Mutating a minibinder against a Bacteroidota ferritin

The target is ferritin from Bacteroidota.

Target sequence: MAKQKYTRLQTSLHPEIIDLLNQQVSKEAEASSIYLAMASWCEVNGFPRSAEFFYCHAVEERDHMMKIFRFLNENGARAFAPEVGKVQQDFKSLREVYEKTLEHEIEVTKSIFSIFQKARQEADYASENFLQWFVEEQLEEERLVHSILDMFQFMEGKDNPLALKLIDERIPLEDA

Starting binder sequence: SEEEAFAAEVAKYSLADIRKPLRALERYHPPHVARVAAQERAAGGRLPPARRRRNDGIMRHMEDFLVVLRRYLRVGLAQQ

Modelled complex:
């Protein structure tokens, strides 16, 4: 290994975990963009409380990205500013928006679990400890979206304008 | 007034638009109540706190929707 100057770039974090965490930075940034697109769709389609839910969620996903980004930079590694690709802009219904949200949250959860398992395998306990926050956060995120989808289920109101209005008016906003 | 604003809101919907979600919810509610009661009997009245909170949340949403949809129907019928 080439000798490094005396810098904060010397670390006990495992090199493969650093790479995976940088990939997770990109995934969290993508999540923020996905929710921003959903917010815009909800606004245009007359679901203002859902739009606010997704505006807030887009900010929260940005905060998740920042948490990983700072962890890398603060622990002798380097975080890289992510590129974000195209995200879905159009949806068939409000129900599809929330179904896609759950799908996305599950994919993020699986990605976090995969990094957690690798950190444990490589004895990168600092990264494992850091990721425990995300494990708990993802449980809360999935539960929240499940509770929203329950409302669609028991009203059978996918295309009914009153059912959709009433569901939108009951979307939880705080601590989303 | 709040009553006049609500009547104007109700007038935006057909009776069919009001009745459909209400009927679906009325079909859903009794078997869900039965399911929660069965869970409590199986647990000896000691459901885990997280399961109890989830059951309570679902019941609250259904009851809120029943109240509001029945109000929509009552006002909608009065507008006939």
């Amino acid at each position: 290994m080439a000798k490094q100057k005396y810098t904060r770039l010397q670390t006990s974090l495992h090199p493969e975990i650093i790479d995976l965490l940088n990939q997770q930075v990109s995934k969290e940034a993508e999540a923020s963009s996905i929710y921003l697109a959903m917010a815009s769709w909800c606004e245009v389609n007359g679901f203002p409380r859902s739009a606010e839910f997704f505006y807030c969620h887009a900010v929260e996903e940005r905060d998740h990205m920042m948490k990983i980004f700072r962890f890398l930079n603060e622990n002798g590694a380097r975080a890289f500013a992510p590129e974000v690709g195209k995200v879905q802009q159009d949806f068939k219904s409000l129900r599809e928006v929330y179904e896609k949200t759950l799908e996305h949250e599950i994919e993020v959860t699986k990605s976090i679990f995969s990094i957690f398992q690798k950190a444990r395998q490589e004895a990168d306990y600092a990264s494992e400890n850091f990721l425990q926050w995300f494990v708990e956060e993802q449980l809360e995120e999935e539960r929240l979206v499940h509770s929203i989808l329950d409302m669609f289920q028991f009203m059978e109101g996918k295309d009914n304008p009153l059912a959709l209005k009433l569901i939108d008016e009951r979307i939880p906003l705080e601590d989303a | 007034s709040e009553e006049e604003a609500f009547a104007a809101e109700v007038a935006k919907y057909s009776l069919a638009d009001i009745r459909k979600p209400l009927r679906a919810l009325e079909r859903y509610h009794p078997p869900h109540v039965a399911r929660v009661a069965a869970q409590e009997r199986a647990a000896g009245g000691r459901l885990p706190p997280a399961r109890r909170r989830r059951n309570d949340g679902i019941m609250r949403h259904m009851e809120d929707f029943l109240v509001v949809l029945r109000r929509y129907l009552r006002v909608g019928l009065a507008q006939q």

All structures and binding changes described here are computational predictions, not experimental observations.

Step 1. The binder receives Pro21→Tyr in its second helix and Phe65→Val in its third. Pro21 rests against the target's Asn160 and Ala163, while Phe65 spans Met151, Phe154, Met155, Leu166, Ile167 and Arg170. The pair is predicted to diminish binding and is dropped. Tyr21 reaches part of that largely hydrophobic patch, but Val65 retains only Arg170, so the tyrosine probably cannot make up for the missing phenyl ring.

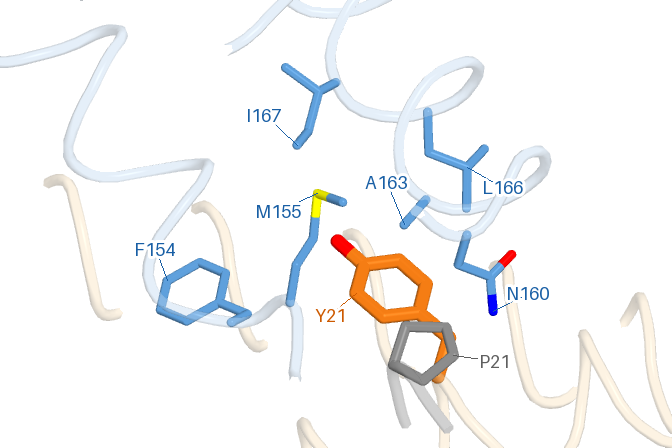
Pro21→Tyr near Phe154, Met155, Ala163 and Leu166, with the old side chain gray, the new one orange and target residues blue. Here and below, any dashes link polar atoms that lie close in one sampled model; the text follows the consensus of the predictions, so the two can differ.

Step 2. Val68→Asp and Tyr72→Leu alter third-helix residues that touch the target's Leu166 and Leu162, respectively. The variant is far inferior by the score and is discarded. The model cannot place it reliably, leaving no contacts to interpret. A carboxylate against leucine would be costly, though losing the aromatic ring may also matter.

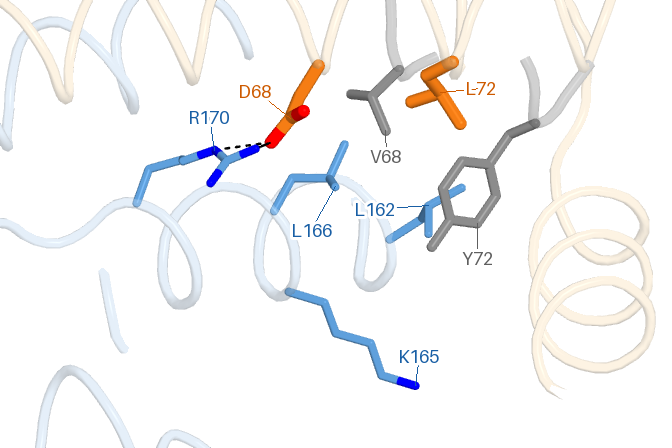
Val68→Asp and Tyr72→Leu beside the target's Leu162, Lys165, Leu166 and Arg170.

Step 3. Lys20→Glu and Arg35→Glu reverse two charges on the second helix. Lys20 only grazes the target's Asn160, and Arg35 has no lasting contact. The modelled interaction gets stronger, and both mutations are carried forward. Glu20 hydrogen-bonds to Asn160, while Glu35 stays off the interface. The bond may help, but its effect cannot be separated from the shift in overall charge.

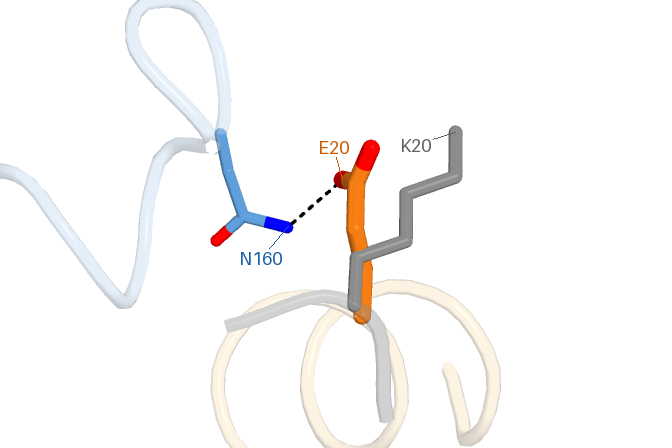
Lys20→Glu next to the target's Asn160.

Step 4. Next come Asp17→Tyr and Tyr28→Leu, toward opposite ends of the second helix. Asp17 makes a backbone hydrogen bond to the target's Asn160 and touches Pro161, and Tyr28 lies against Phe154. Predicted binding falls sharply, so neither is kept. Tyr17 preserves both interactions and Leu28 touches Gln153 and Phe154, so the contacts do not explain the drop.

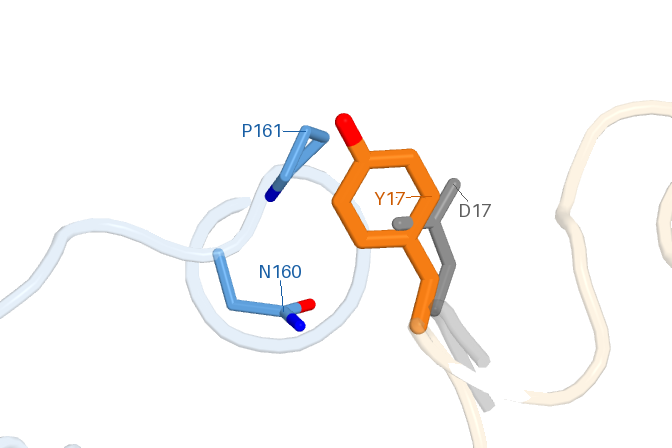
Asp17→Tyr beside the target's Asn160 and Pro161.

Step 5. Ala24→Phe enlarges a binder residue next to the target's loop residue Glu156, and Tyr72→Val shrinks the one on Leu162. By the score, the result is far inferior to the best design so far, which stands. No dependable binding arrangement emerges. Crowding at position 24 and lost coverage of Leu162 are both plausible causes.

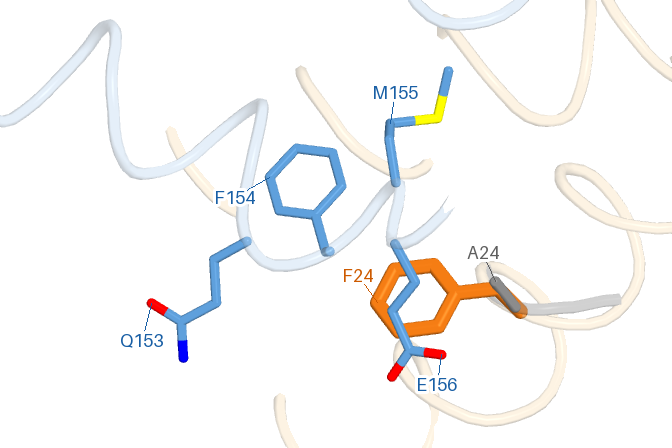
Ala24→Phe, laid onto the earlier design's pose, with the target's Gln153, Phe154, Met155 and Glu156.

Step 6. Pro21→Asn and Leu25→Met change successive turns of the second helix. Pro21 contacts the target's Met155, Asn160 and Ala163, and Leu25 covers Phe154 and Met155. The modelled interaction gets much weaker, and the pair is rejected. Asn21 hydrogen-bonds to Asn160 and touches Leu162, and Tyr28 gains a bond to Gln153, but both mutated residues leave Met155. The binder's Asp17 and Ile18 also lose their contacts, suggesting that this stretch of helix no longer seats well.

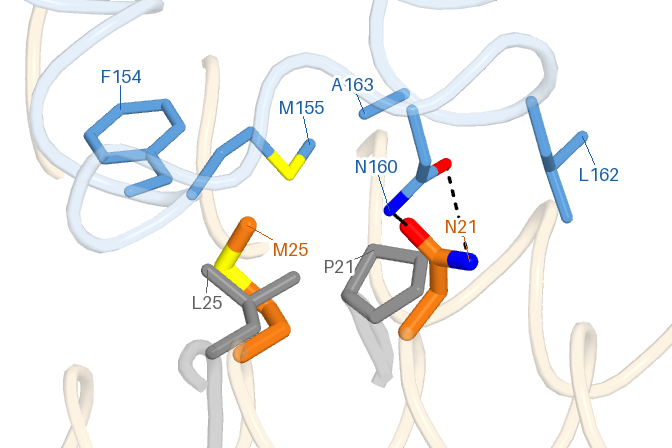
Pro21→Asn and Leu25→Met among the target's Phe154, Met155, Asn160, Leu162 and Ala163.

Step 7. The third helix receives Arg51→Gln and Ile58→Val. Arg51 has no consistent partner, whereas Ile58 meets the target's Asp150 and Phe154. Together they are predicted to boost binding, and both join the best design so far. Val58 keeps the same neighbours, Gln51 remains unengaged, and the binder's Tyr28 picks up Gln153. Such small differences leave the reason for the gain unclear.

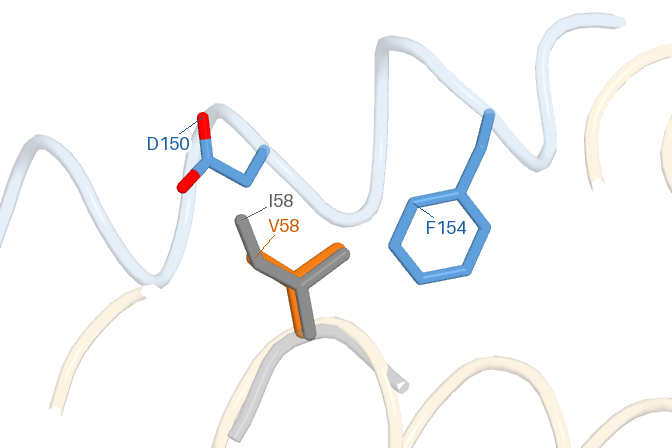
Ile58→Val against the target's Asp150 and Phe154.

Step 8. Tyr28→Trp replaces the binder's ring on Gln153 and Phe154, and His61→Asp the one on Met151 and Phe154. This variant is superior by the score and becomes the best design so far. Both residues keep their partners, while Trp28 adds a hydrogen bond to the target's Glu156 and Asp61 a salt bridge to Arg170. The binder's Ala24 and Leu25 also close onto Met155, and Asp64 onto Arg170. Either mutation could be responsible, since each supplies a complementary polar partner beside the hydrophobic patch.

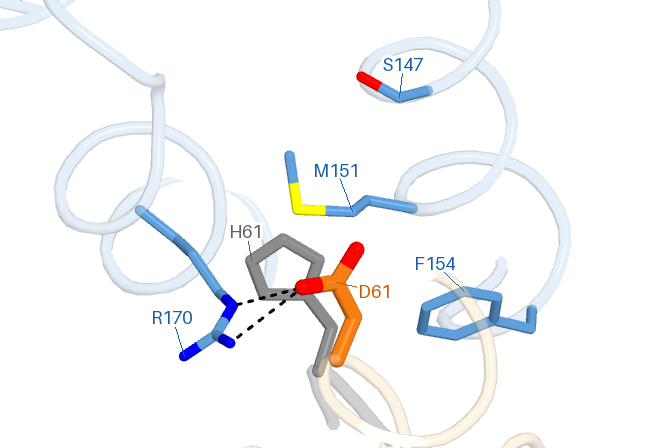
His61→Asp with the target's Ser147, Met151, Phe154 and Arg170.

Step 9. Asp17→Glu and Glu20→Asp swap the lengths of two binder acids. Asp17 bonds to the target's Asn160 through the backbone and touches Pro161, while Glu20 also hydrogen-bonds to Asn160. Predicted binding is essentially unchanged, and the swap is not adopted. Glu17 keeps its contacts, the shorter Asp20 hardly reaches Asn160, and Leu25 gains a main-chain bond with Phe154. The bond from position 20 thus seems dispensable, or easily offset.

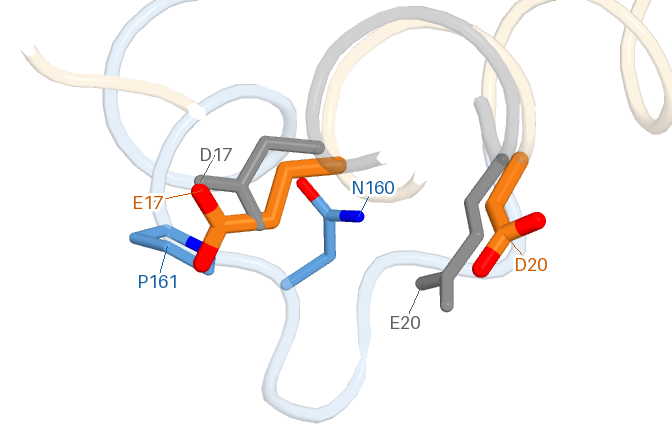
Asp17→Glu and Glu20→Asp beside the target's Asn160 and Pro161.

Step 10. Ala24→Thr and Phe65→Trp both add bulk to the binder. Ala24 sits against the target's Met155 and Glu156, and Phe65 covers the patch from Met151 to Arg170. The modelled interaction weakens, so both are set aside. Thr24 reaches Phe154, and Trp65 hydrogen-bonds to the backbone of Leu166, but Trp65 and the binder's Leu25 both lose Phe154. The larger side chains probably disturb an already close fit.

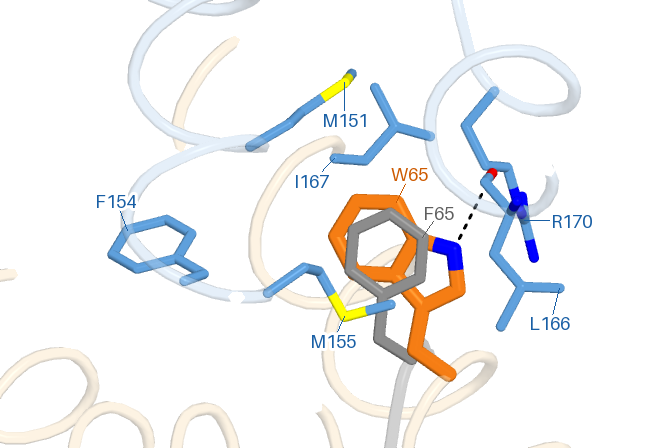
Phe65→Trp amid the target's Met151, Phe154, Met155, Leu166, Ile167 and Arg170.

Step 11. Arg27→Tyr acts on a binder residue salt-bridged to the target's Glu156, and Leu69→Asp on one nestled against Leu162 and Leu166. These mutations are predicted to diminish binding greatly and are not retained. The binder shifts position, with Asp69 pairing with Arg170, Tyr27 finding no regular partner, and Asp17 and Glu20 releasing Asn160. A charge facing two leucines may drive the rearrangement, although the lost Glu156 bridge could contribute.

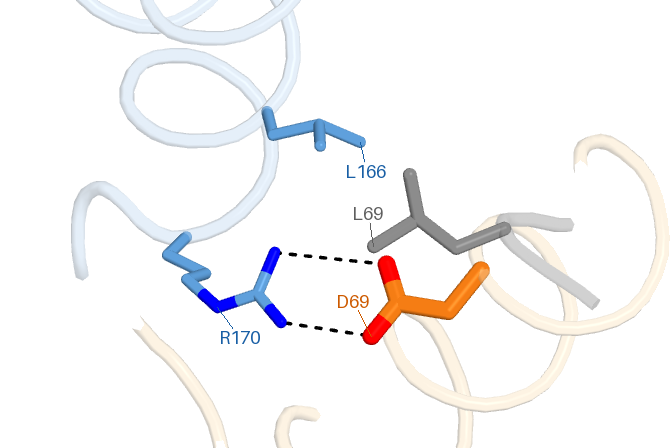
Leu69→Asp with the target's Leu166 and Arg170, the old binder laid onto the new pose.

Step 12. On the third helix, Asp64→Asn changes a salt-bridge partner of the target's Arg170, and Leu69→Phe enlarges the residue on Leu162 and Leu166. The variant is about level by the score, so the best design so far stays. Asn64 still hydrogen-bonds to Arg170. Phe69 adds Phe154 and Ala163, but Pro21, Ala24 and Leu25 give up contacts with Ala163 or Met155. The ring appears to redistribute hydrophobic packing without improving it.

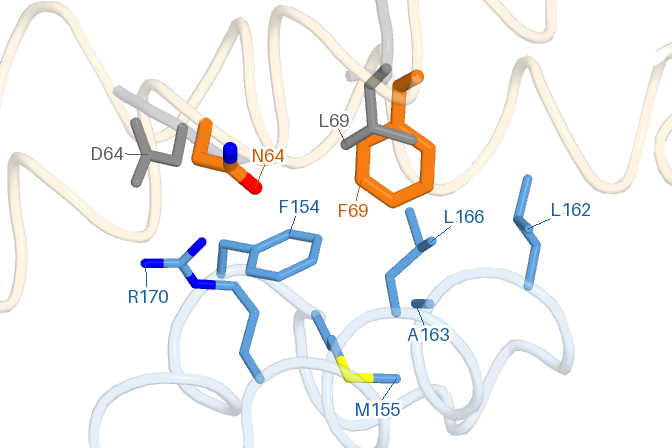
Leu69→Phe and Asp64→Asn with the target's Phe154, Leu162, Ala163, Leu166 and Arg170.

Step 13. Ala24→Tyr and Met62→Phe introduce two rings into the binder, where Ala24 touches the target's Met155 and Glu156 and Met62 touches Phe154. The design comes out inferior by the score and is dropped. Both rings contact Phe154, yet Pro21 loses Ala163, Leu25 loses Met155, and Asp61 has less contact with Arg170. The added volume may be propping the surfaces apart, consistent with the earlier enlargements of Ala24.

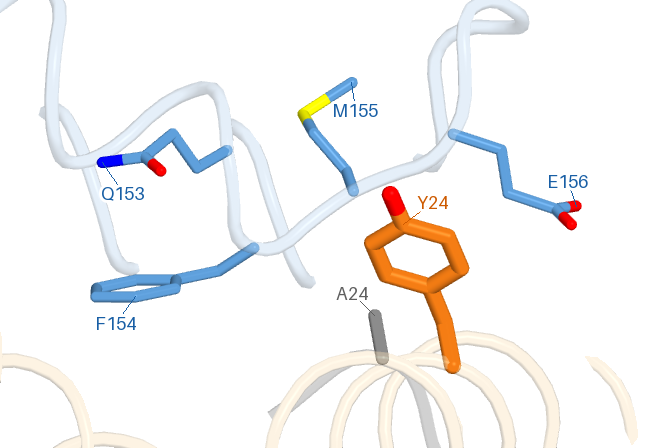
Ala24→Tyr near the target's Gln153, Phe154, Met155 and Glu156.

Step 14. Glu20→Leu and Tyr72→Phe remove polar groups from the binder. Glu20 hydrogen-bonds to the target's Asn160, while Tyr72 lies on Leu162 and bonds to Lys165. The modelled interaction holds about steady, and neither mutation is taken up. Leu20 only brushes Asn160, and Phe72 keeps Leu162 without the Lys165 bond. Given steps 2 and 5, the ring at 72 probably matters more than its hydroxyl.

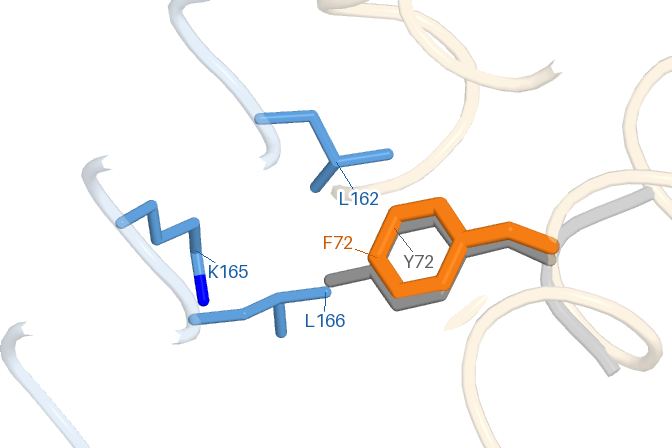
Tyr72→Phe beside the target's Leu162, Lys165 and Leu166.

Step 15. Glu9→Leu changes the first-helix residue salt-bridged to the target's Lys165, and Asp17→Gly the one beside Asn160 and Pro161. The pair is predicted to diminish binding severely and is rejected. Leu9 merely skims Leu162, and Gly17 keeps the backbone bond but loses Pro161. Second-helix contacts with Met155 and Ala163 also disappear. The missing salt bridge and glycine's flexibility could each loosen the fit.

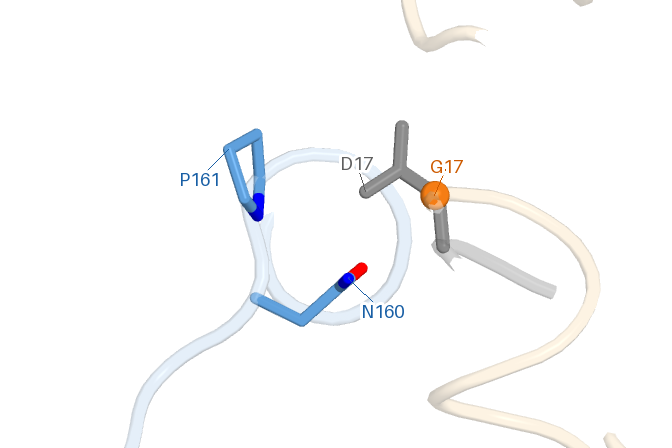
Asp17→Gly next to the target's Asn160 and Pro161.

The best design overall comes from step 8 and carries Lys20→Glu, Tyr28→Trp, Arg35→Glu, Arg51→Gln, Ile58→Val and His61→Asp. It is far superior to the start by the score, and its interface is modelled with confidence.

Final binder sequence: SEEEAFAAEVAKYSLADIREPLRALERWHPPHVAEVAAQERAAGGRLPPAQRRRNDGVMRDMEDFLVVLRRYLRVGLAQQ

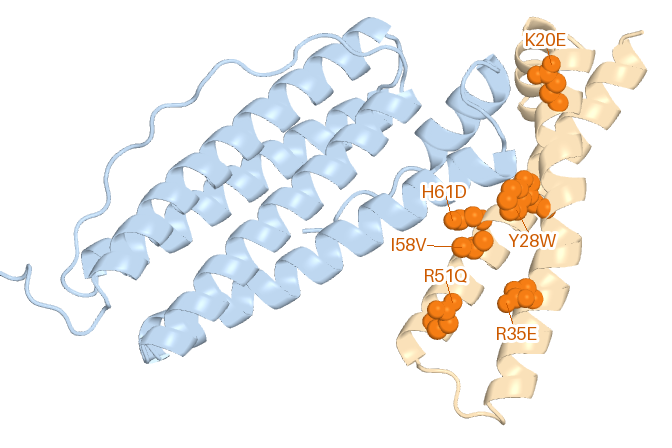
The final complex, with the target pale blue, the binder pale orange and side chains that differ from the start as orange spheres.

The predictions favor close hydrophobic coverage of the target's Met151, Phe154, Met155, Leu162 and Leu166. On the binder, that means phenylalanine at 65, proline at 21, alanine at 24, leucine at 25, nonpolar side chains at 58, 62, 68 and 69, and an aromatic ring at 72. Around this core, they favor complementary polar partners: binder acids at 9 for Lys165 and at 61 for Arg170, Arg27 and Trp28 for Glu156, and aspartate or glutamate at 17 beside Asn160 and Pro161. Positions 20 and 64 appear more forgiving.

Because mutations were made in pairs, these preferences remain inferences. The predictions argue against enlarging position 24, resizing Phe65, replacing Pro21, giving up the ring at 72, or placing acids at 68 and 69 against the target's leucines. A new hydrogen bond or salt bridge seems a poor trade whenever it costs the existing hydrophobic fit.